# Fitting an antibody to the MutS2 Smr domain

A surface that mixes charged and nonpolar side chains poses a chemical problem: a binder must cover the nonpolar patches without stripping water from charges it cannot pair. The Smr domain of endonuclease MutS2 from Caldicellulosiruptor saccharolyticus presents such a site, formed mostly by helices and loops.

Target sequence: IDVRGKTSDDAILDVDKYLDDAYTSGLRQVTIIHGKGTGVLRQAIRNFLKRHPLVKSFRDGTYGEGEQGVTIVELR

Starting antibody Fv: VH: QVQLVQSGAEVKKPGASVKVSCKASGYTLTELAVHWVRQAPGQGLEWMGYILLDIGYTKYNEKFKGKATMTSDTSASTAYMELSSLRSDDTAVYYCARPKNVKDLGLAYWGQGTTVTVSS VL: DIVMTQSPSTLSASVGDRVTITCKASQSISDLLAWYQQKPGKAPKLLISDATTLQSGVPSRFSGSGSGTEFTLTISSLQPDDFATYFCQQVRMSQSTFGQGTKLEIK

Folding the sequences together gives this model.
Amino acid sequence: IDVRGKTSDDAILDVDKYLDDAYTSGLRQVTIIHGKGTGVLRQAIRNFLKRHPLVKSFRDGTYGEGEQGVTIVELR
Amino acid sequence: QVQLVQSGAEVKKPGASVKVSCKASGYTLTELAVHWVRQAPGQGLEWMGYILLDIGYTKYNEKFKGKATMTSDTSASTAYMELSSLRSDDTAVYYCARPKNVKDLGLAYWGQGTTVTVSS
Amino acid sequence: DIVMTQSPSTLSASVGDRVTITCKASQSISDLLAWYQQKPGKAPKLLISDATTLQSGVPSRFSGSGSGTEFTLTISSLQPDDFATYFCQQVRMSQSTFGQGTKLEIK
């Protein structure tokens, strides 16, 4: 899912719906594209992911995945 | 550890509203959800939704959108649920509950329940 | 919505019996299932989380199994304190639902 350019509030709503849809579809891993920017959006999303019940773990992208411009999420 | 204490029983007329409170005492993890569950007389359990106390983020069961409004007061470690436009079939026991931690999603802690009776 | 269907709706058993209660999900929920015991006039009590994890203070005669769409709660040797209503719950926070319940009665 790509949430670049959204406010933190709008991005969290979209990410929450997306995680539910992805989990229901049987996906085990998803990518959230938020960009690097000032880091405000990235941190807001990661704070939300930390306590989301469907999220097992999350990490930065590796080289070639988008690095700190994306968050890779593993689902339960 | 965590104790959830709910407000007392309420008797209401149809068309009224009611606000139920759920206060966490002892150790409080504001990062965790507070869930609301109802049980009509002689019936099973229905999940109504949850609220995150620290940021007020809510999730509702679609059945209860427009009927229930969940809010919080993080400084008081209290969750609220308001029911509007009450009908006789809103008569139930309303529980608040929460998981033990973010990794274990079972509802380990329950309030004592608040009986709401709607009668004309 | 994920529909949780319990069977049987009512179960009569004697002290010492092995009892099995089944819960089926309308779509896969992985291991995101909890089991509760409820006695009349009381809040539900969490017995098992994540399909198999026995909660602290719950007797070891209780066990849970399953993943995906089919789950069981087993009581290996029924005791008088175990006569109650049992509920399963899929614990997906955005779409949680309970089964309709199984009443366990003394025979």

All structures and binding effects described here are computed, and none is measured. Antibody residues carry the prefix HC (heavy chain) or LC (light chain), while unprefixed residues belong to the target. Numbering runs sequentially along each chain.

## Round 1: HC D54Y with LC L32I, R92V and M93Y

For this variant, predicted affinity falls relative to the starting design. Originally, HC D54 forms a salt bridge with R51 and LC R92 forms one with D20, while LC L32 rests against R76 and LC M93 against P53. Removing those charge pairs may contribute, but the variant has no reliable pose to show it.

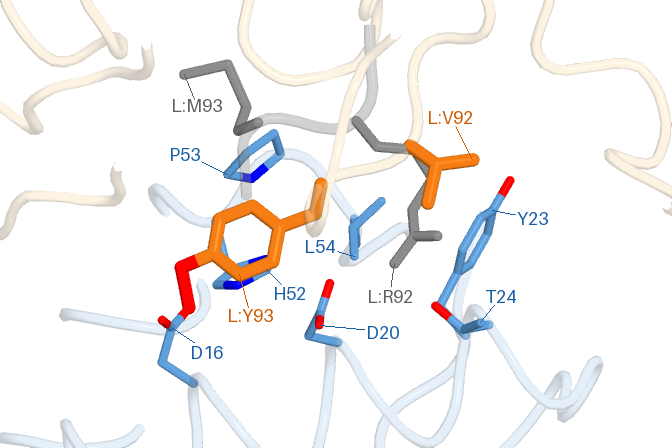
LC M93Y and R92V near D20, Y23 and P53, with old side chains gray, new ones orange and target residues blue. In every panel, a dashed line is a polar contact in that particular model; only those that persist from model to model count as bonds in the text.

## Round 2: HC L105R with LC L32F, R92L and Q95Y

The modelled effect of these substitutions is to reduce binding. HC L105 normally lies against P53 and R76, so arginine there could bring like charges together. The variant's placement is uncertain, however, and no single substitution can be blamed.

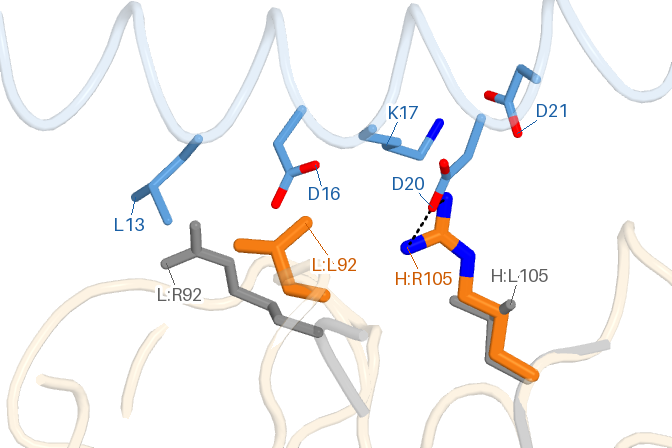
LC R92L and HC L105R near D16, K17 and D20, with the old binder overlaid on the new pose.

## Round 3: HC Y57W and L105R with LC L32F and M93G

Binding is expected to fall. In the starting design, HC Y57 covers I12, L13 and F48 and hydrogen-bonds to D16. Tryptophan lacks that hydroxyl, and LC M93G removes a side chain from P53, but the resulting contacts cannot be assigned reliably.

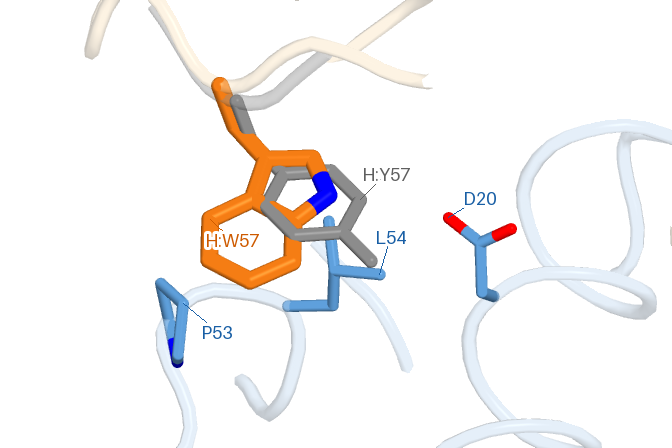
HC Y57W with D20, P53 and L54, the old binder overlaid on the new pose.

## Round 4: HC L29F, K103R and L105R with LC L32F

Set against the starting design, this variant is predicted to be inferior, again without a dependable pose. HC K103, HC L105 and LC L32 all originally contact R76. HC L105R and LC L32F recur in rounds 2 to 4, which makes them suspects, though neither is isolated. The starting design remains the current lead.

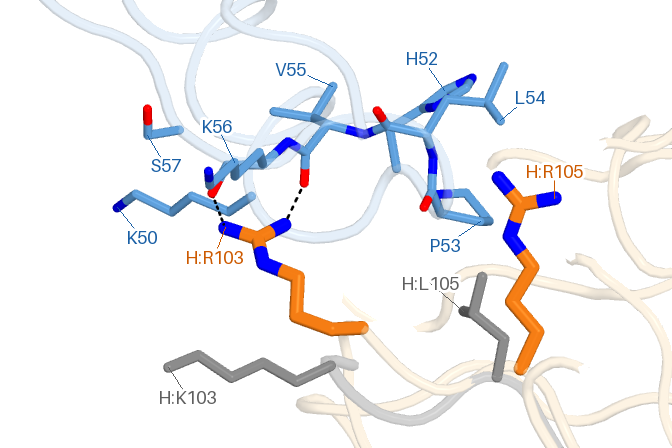
HC K103R and L105R near H52, P53 and V55.

## Round 5: HC L52F and Y57W with LC D31N

This variant shows a large gain in computed affinity and becomes the current lead. In CDR-H2, HC F52 keeps the contact with R51 and also reaches F48. HC W57 spreads across D9, I12, L13 and F48, giving up the hydrogen bond to D16, and the salt bridge from HC K59 to D16 also disappears. In CDR-L1, LC N31 hydrogen-bonds to Y23, whereas aspartate only grazed R76.

Broader aromatic packing and the new hydrogen bond plausibly outweigh the losses, but the credit belongs to the group.

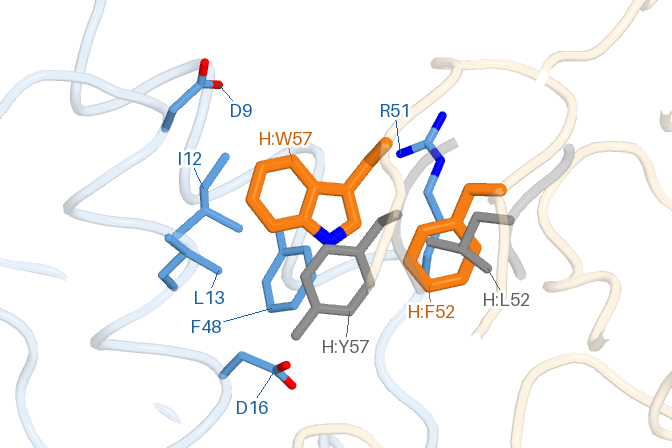
HC Y57W and L52F near I12, L13, F48 and R51.

## Round 6: LC M93R

For LC M93R, predicted affinity falls sharply. In the current lead, this CDR-L3 methionine lies against H52 and P53 while its backbone hydrogen-bonds to D20. Arginine yields no trustworthy pose; a reasonable inference is that its charge is poorly accommodated where a nonpolar side chain fits.

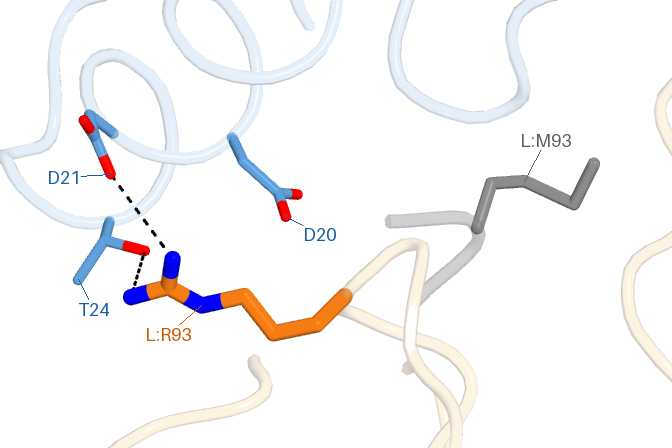
LC M93R with D20, D21 and T24, the old binder overlaid on the new pose.

## Round 7: HC Y50A and D54E with LC S30I and R92H

Together, these substitutions greatly reduce modelled binding. They shrink HC Y50, lengthen the acid paired with R51 and put a branched side chain beside Y23 and T24. They also replace LC R92, which now pairs with D21. Without a reliable pose, the cause remains unresolved.

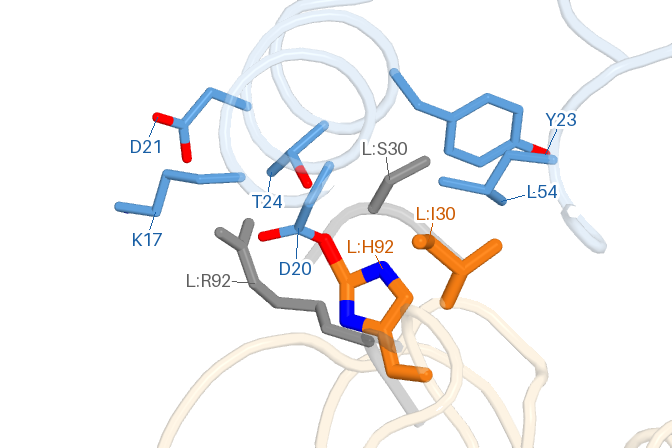
LC R92H and S30I near D20, D21, Y23 and T24.

## Round 8: LC S30R

For LC S30R, binding is expected to rise slightly, and the substitution is carried forward. Arginine preserves serine's contacts with Y23 and T24 and adds a hydrogen bond to the Y23 backbone. Its reach probably helps, although a new bond from HC Y50 to D16 may also contribute.

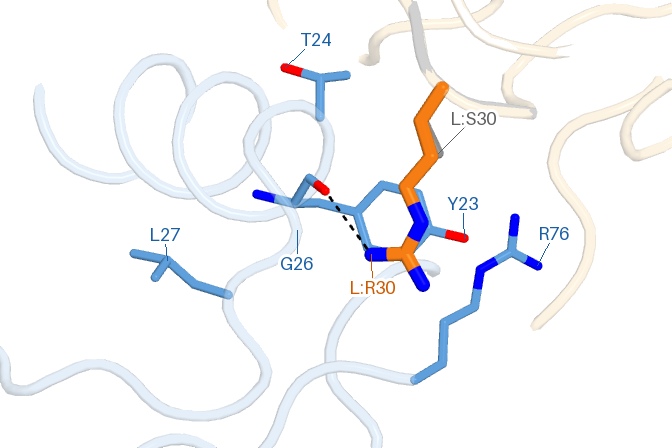
LC S30R near Y23, T24 and G26.

## Round 9: LC R92L

Compared with the current lead, LC R92L is indistinguishable in predicted binding and is not retained. Leucine still touches D20 but loses the salt bridge to D21 and the hydrogen bond to T24. It also removes a positive charge near K17, so lost attraction and relieved repulsion may cancel.

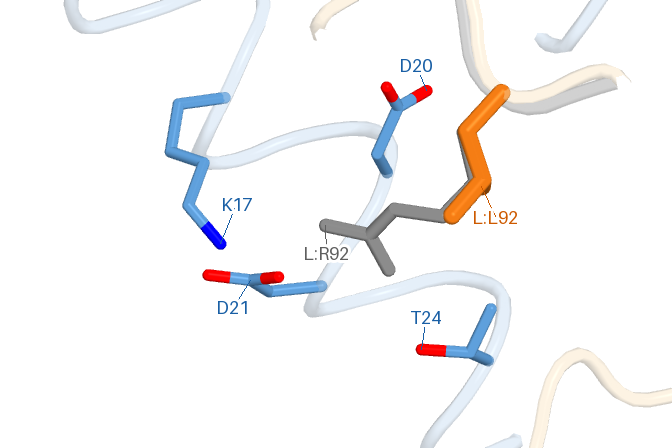
LC R92L near K17, D20, D21 and T24.

## Round 10: HC T58K and K103R with LC R92L and Q95S

This combination gives a slight gain in computed affinity and becomes the current lead. HC R103 bonds to the V55 backbone as lysine did, and LC L92 rests against D20. HC K58 makes no persistent contact, LC S95 only brushes D20, and HC Y50 loses its bond to D16. These contacts do not explain the gain.

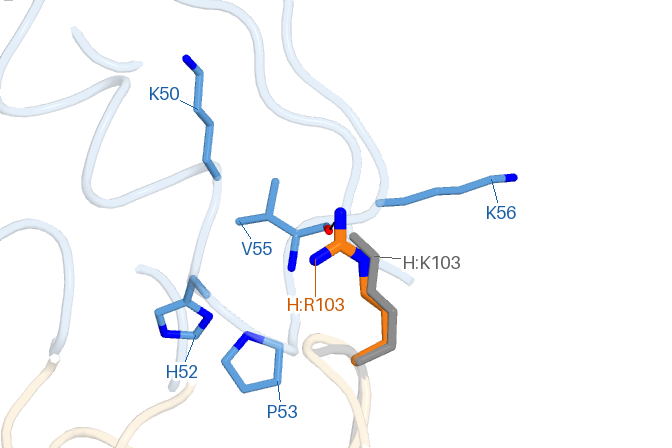
HC K103R near H52, P53 and V55.

## Round 11: HC D54Q, W57L and L105M

Predicted affinity falls relative to the current lead. HC Q54 loses the salt bridge to R51, and HC L57 keeps I12 and F48 but no longer reaches D9 or L13. HC F52 also loses F48, while HC M105 preserves the packing against P53 and L54. Reduced helix coverage and the missing charge pair are both plausible causes.

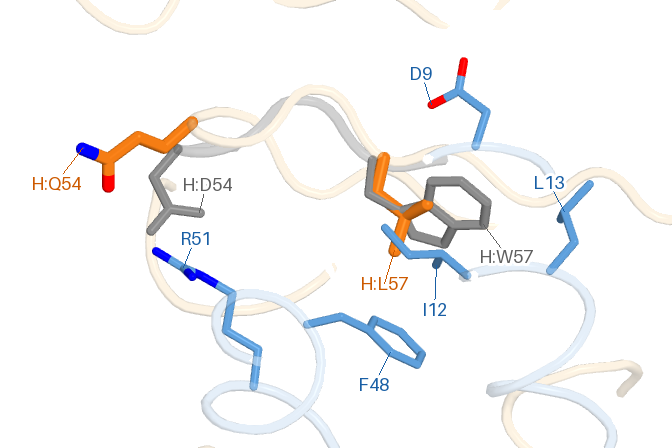
HC W57L and D54Q near I12, L13, F48 and R51.

## Round 12: HC D54Y and W57Y with LC N31M and S94Y

These substitutions do essentially nothing to modelled binding, and the current lead stands. HC Y54 lies against R51 while HC E31 takes over the salt bridge. HC Y57 loses D9 but bonds to D16. LC M31 gives up the bond to Y23, and LC Y94 reaches L13. Gains may be offsetting losses, so the substitutions need not be individually neutral.

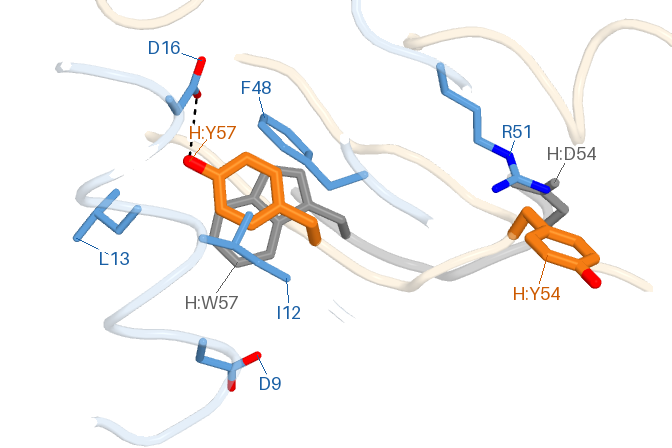
HC W57Y and D54Y near L13, D16, F48 and R51.

## Round 13: HC L29F and W57Y with LC L32F and M93I

Binding is expected to fall steeply. The pose shifts: LC I93 meets Y23 in place of H52 and P53 and loses the backbone bond to D20, while LC F32 trades L54 for R76. HC Y57 loses D9 and L13, and new salt bridges from HC K59 apparently fail to compensate. Because round 12 tolerates HC W57Y, suspicion falls more on the LC substitutions.

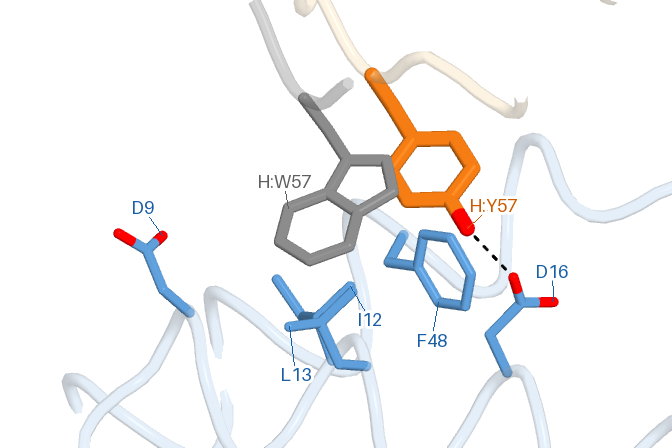
HC W57Y near I12, L13, D16 and F48.

## Round 14: HC R103K

Set against the current lead, this reversion has equivalent predicted binding, so arginine stays. Lysine keeps the bond to the V55 backbone and adds contacts with H52, P53 and R76. Either basic residue appears adequate, and additional contacts need not mean additional affinity.

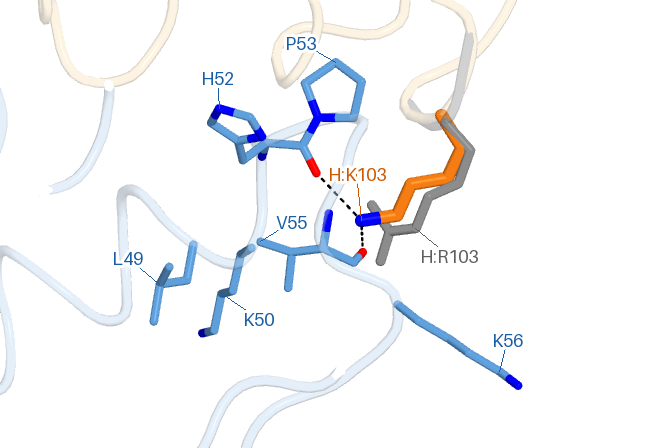
HC R103K near H52, P53 and V55.

## Round 15: LC M93P

LC M93P brings a loss in computed affinity. Proline still touches H52 and P53 and adds L54, but the backbone hydrogen bond to D20 disappears. Proline has no amide hydrogen to donate, which probably accounts for part of this loss.

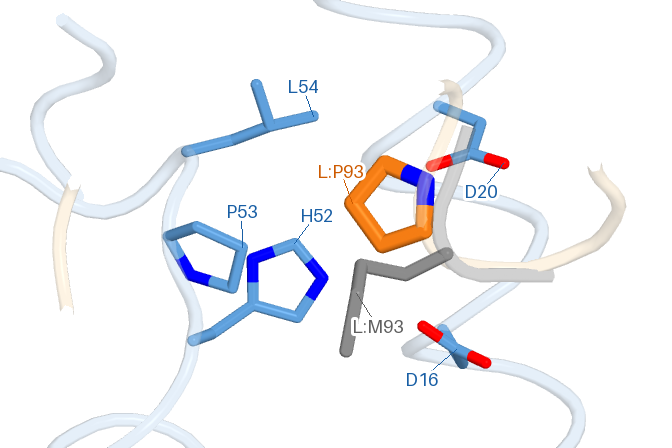
LC M93P near D20, H52, P53 and L54.

## Round 16: HC R103K with LC R30S and M93P

For this variant, predicted affinity declines. LC P93 again lacks the bond to D20, and LC S30 loses both T24 and the bond to the Y23 backbone. The earlier single substitutions point to these changes more than to HC R103K.

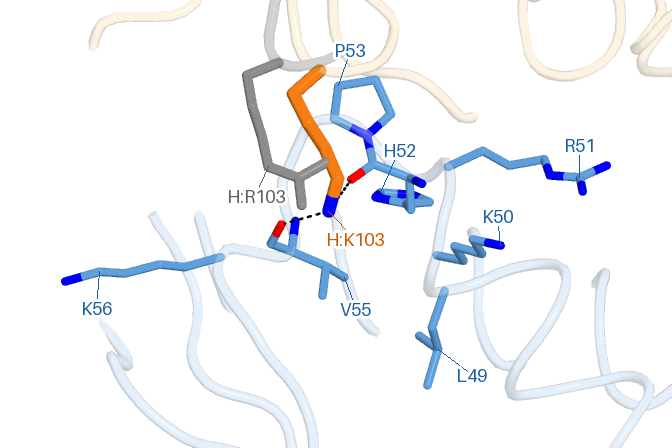
HC R103K near H52, P53 and V55.

## Round 17: LC S94Y

LC S94Y leaves modelled binding essentially unchanged and is not adopted. Tyrosine loses serine's side-chain hydrogen bond to D20 but keeps the backbone bond and the packing against D16 and K17. The backbone may matter more here than the side chain.

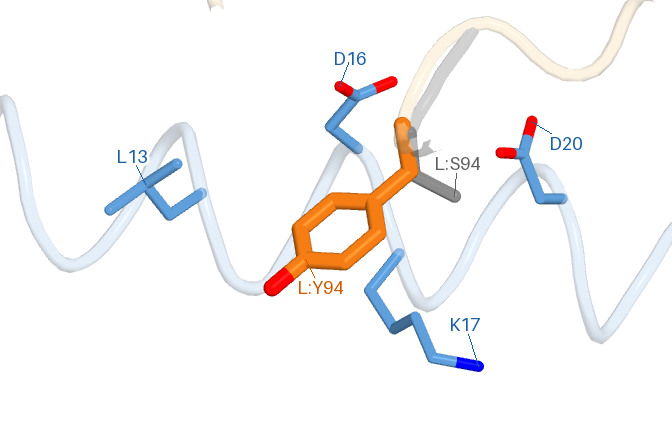
LC S94Y near D16, K17 and D20.

## The final design

The best design is the round 10 variant, predicted to bind far better than the start. It carries HC L52F, Y57W, T58K and K103R with LC S30R, D31N, R92L and Q95S.

Final sequence: VH: QVQLVQSGAEVKKPGASVKVSCKASGYTLTELAVHWVRQAPGQGLEWMGYIFLDIGWKKYNEKFKGKATMTSDTSASTAYMELSSLRSDDTAVYYCARPKNVRDLGLAYWGQGTTVTVSS VL: DIVMTQSPSTLSASVGDRVTITCKASQSIRNLLAWYQQKPGKAPKLLISDATTLQSGVPSRFSGSGSGTEFTLTISSLQPDDFATYFCQQVLMSSSTFGQGTKLEIK

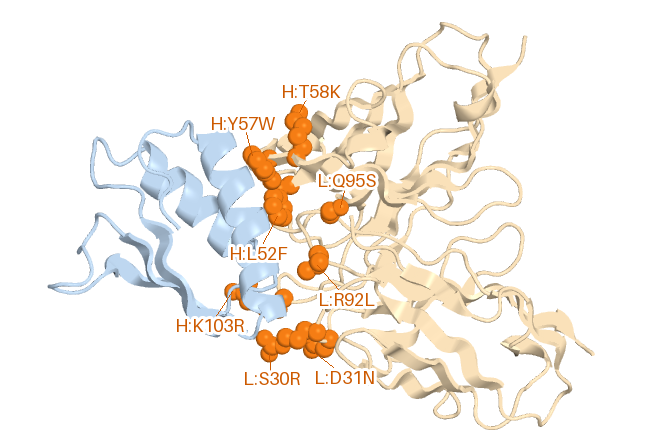
The final complex, with the target pale blue, the binder pale orange and side chains that differ from the start as orange spheres.

## What this target wants from a binder

The predictions favor aromatic side chains at HC 52 and HC 57, covering I12, L13, F48 and R51, together with asparagine at LC 31 to bond to Y23. R51 has an acidic partner in the best-ranked designs, usually HC D54. Arginine at LC 30 adds a small predicted benefit, probably by reaching the Y23 backbone.

Around H52, P53 and L54, the favored arrangement is methionine at LC 93, with its backbone bonded to D20, and leucines at HC 105 and LC 32. Nearby, LC D50 pairs with R76, although its contribution is untested. There is more latitude at HC 103 (lysine or arginine), LC 92 (arginine or leucine) and LC 94 (serine or tyrosine).

The predictions argue most directly against arginine or proline at LC 93. They also disfavor combinations containing HC L105R, LC L32F, or HC W57L with D54Q, although the individual costs of those substitutions remain unknown.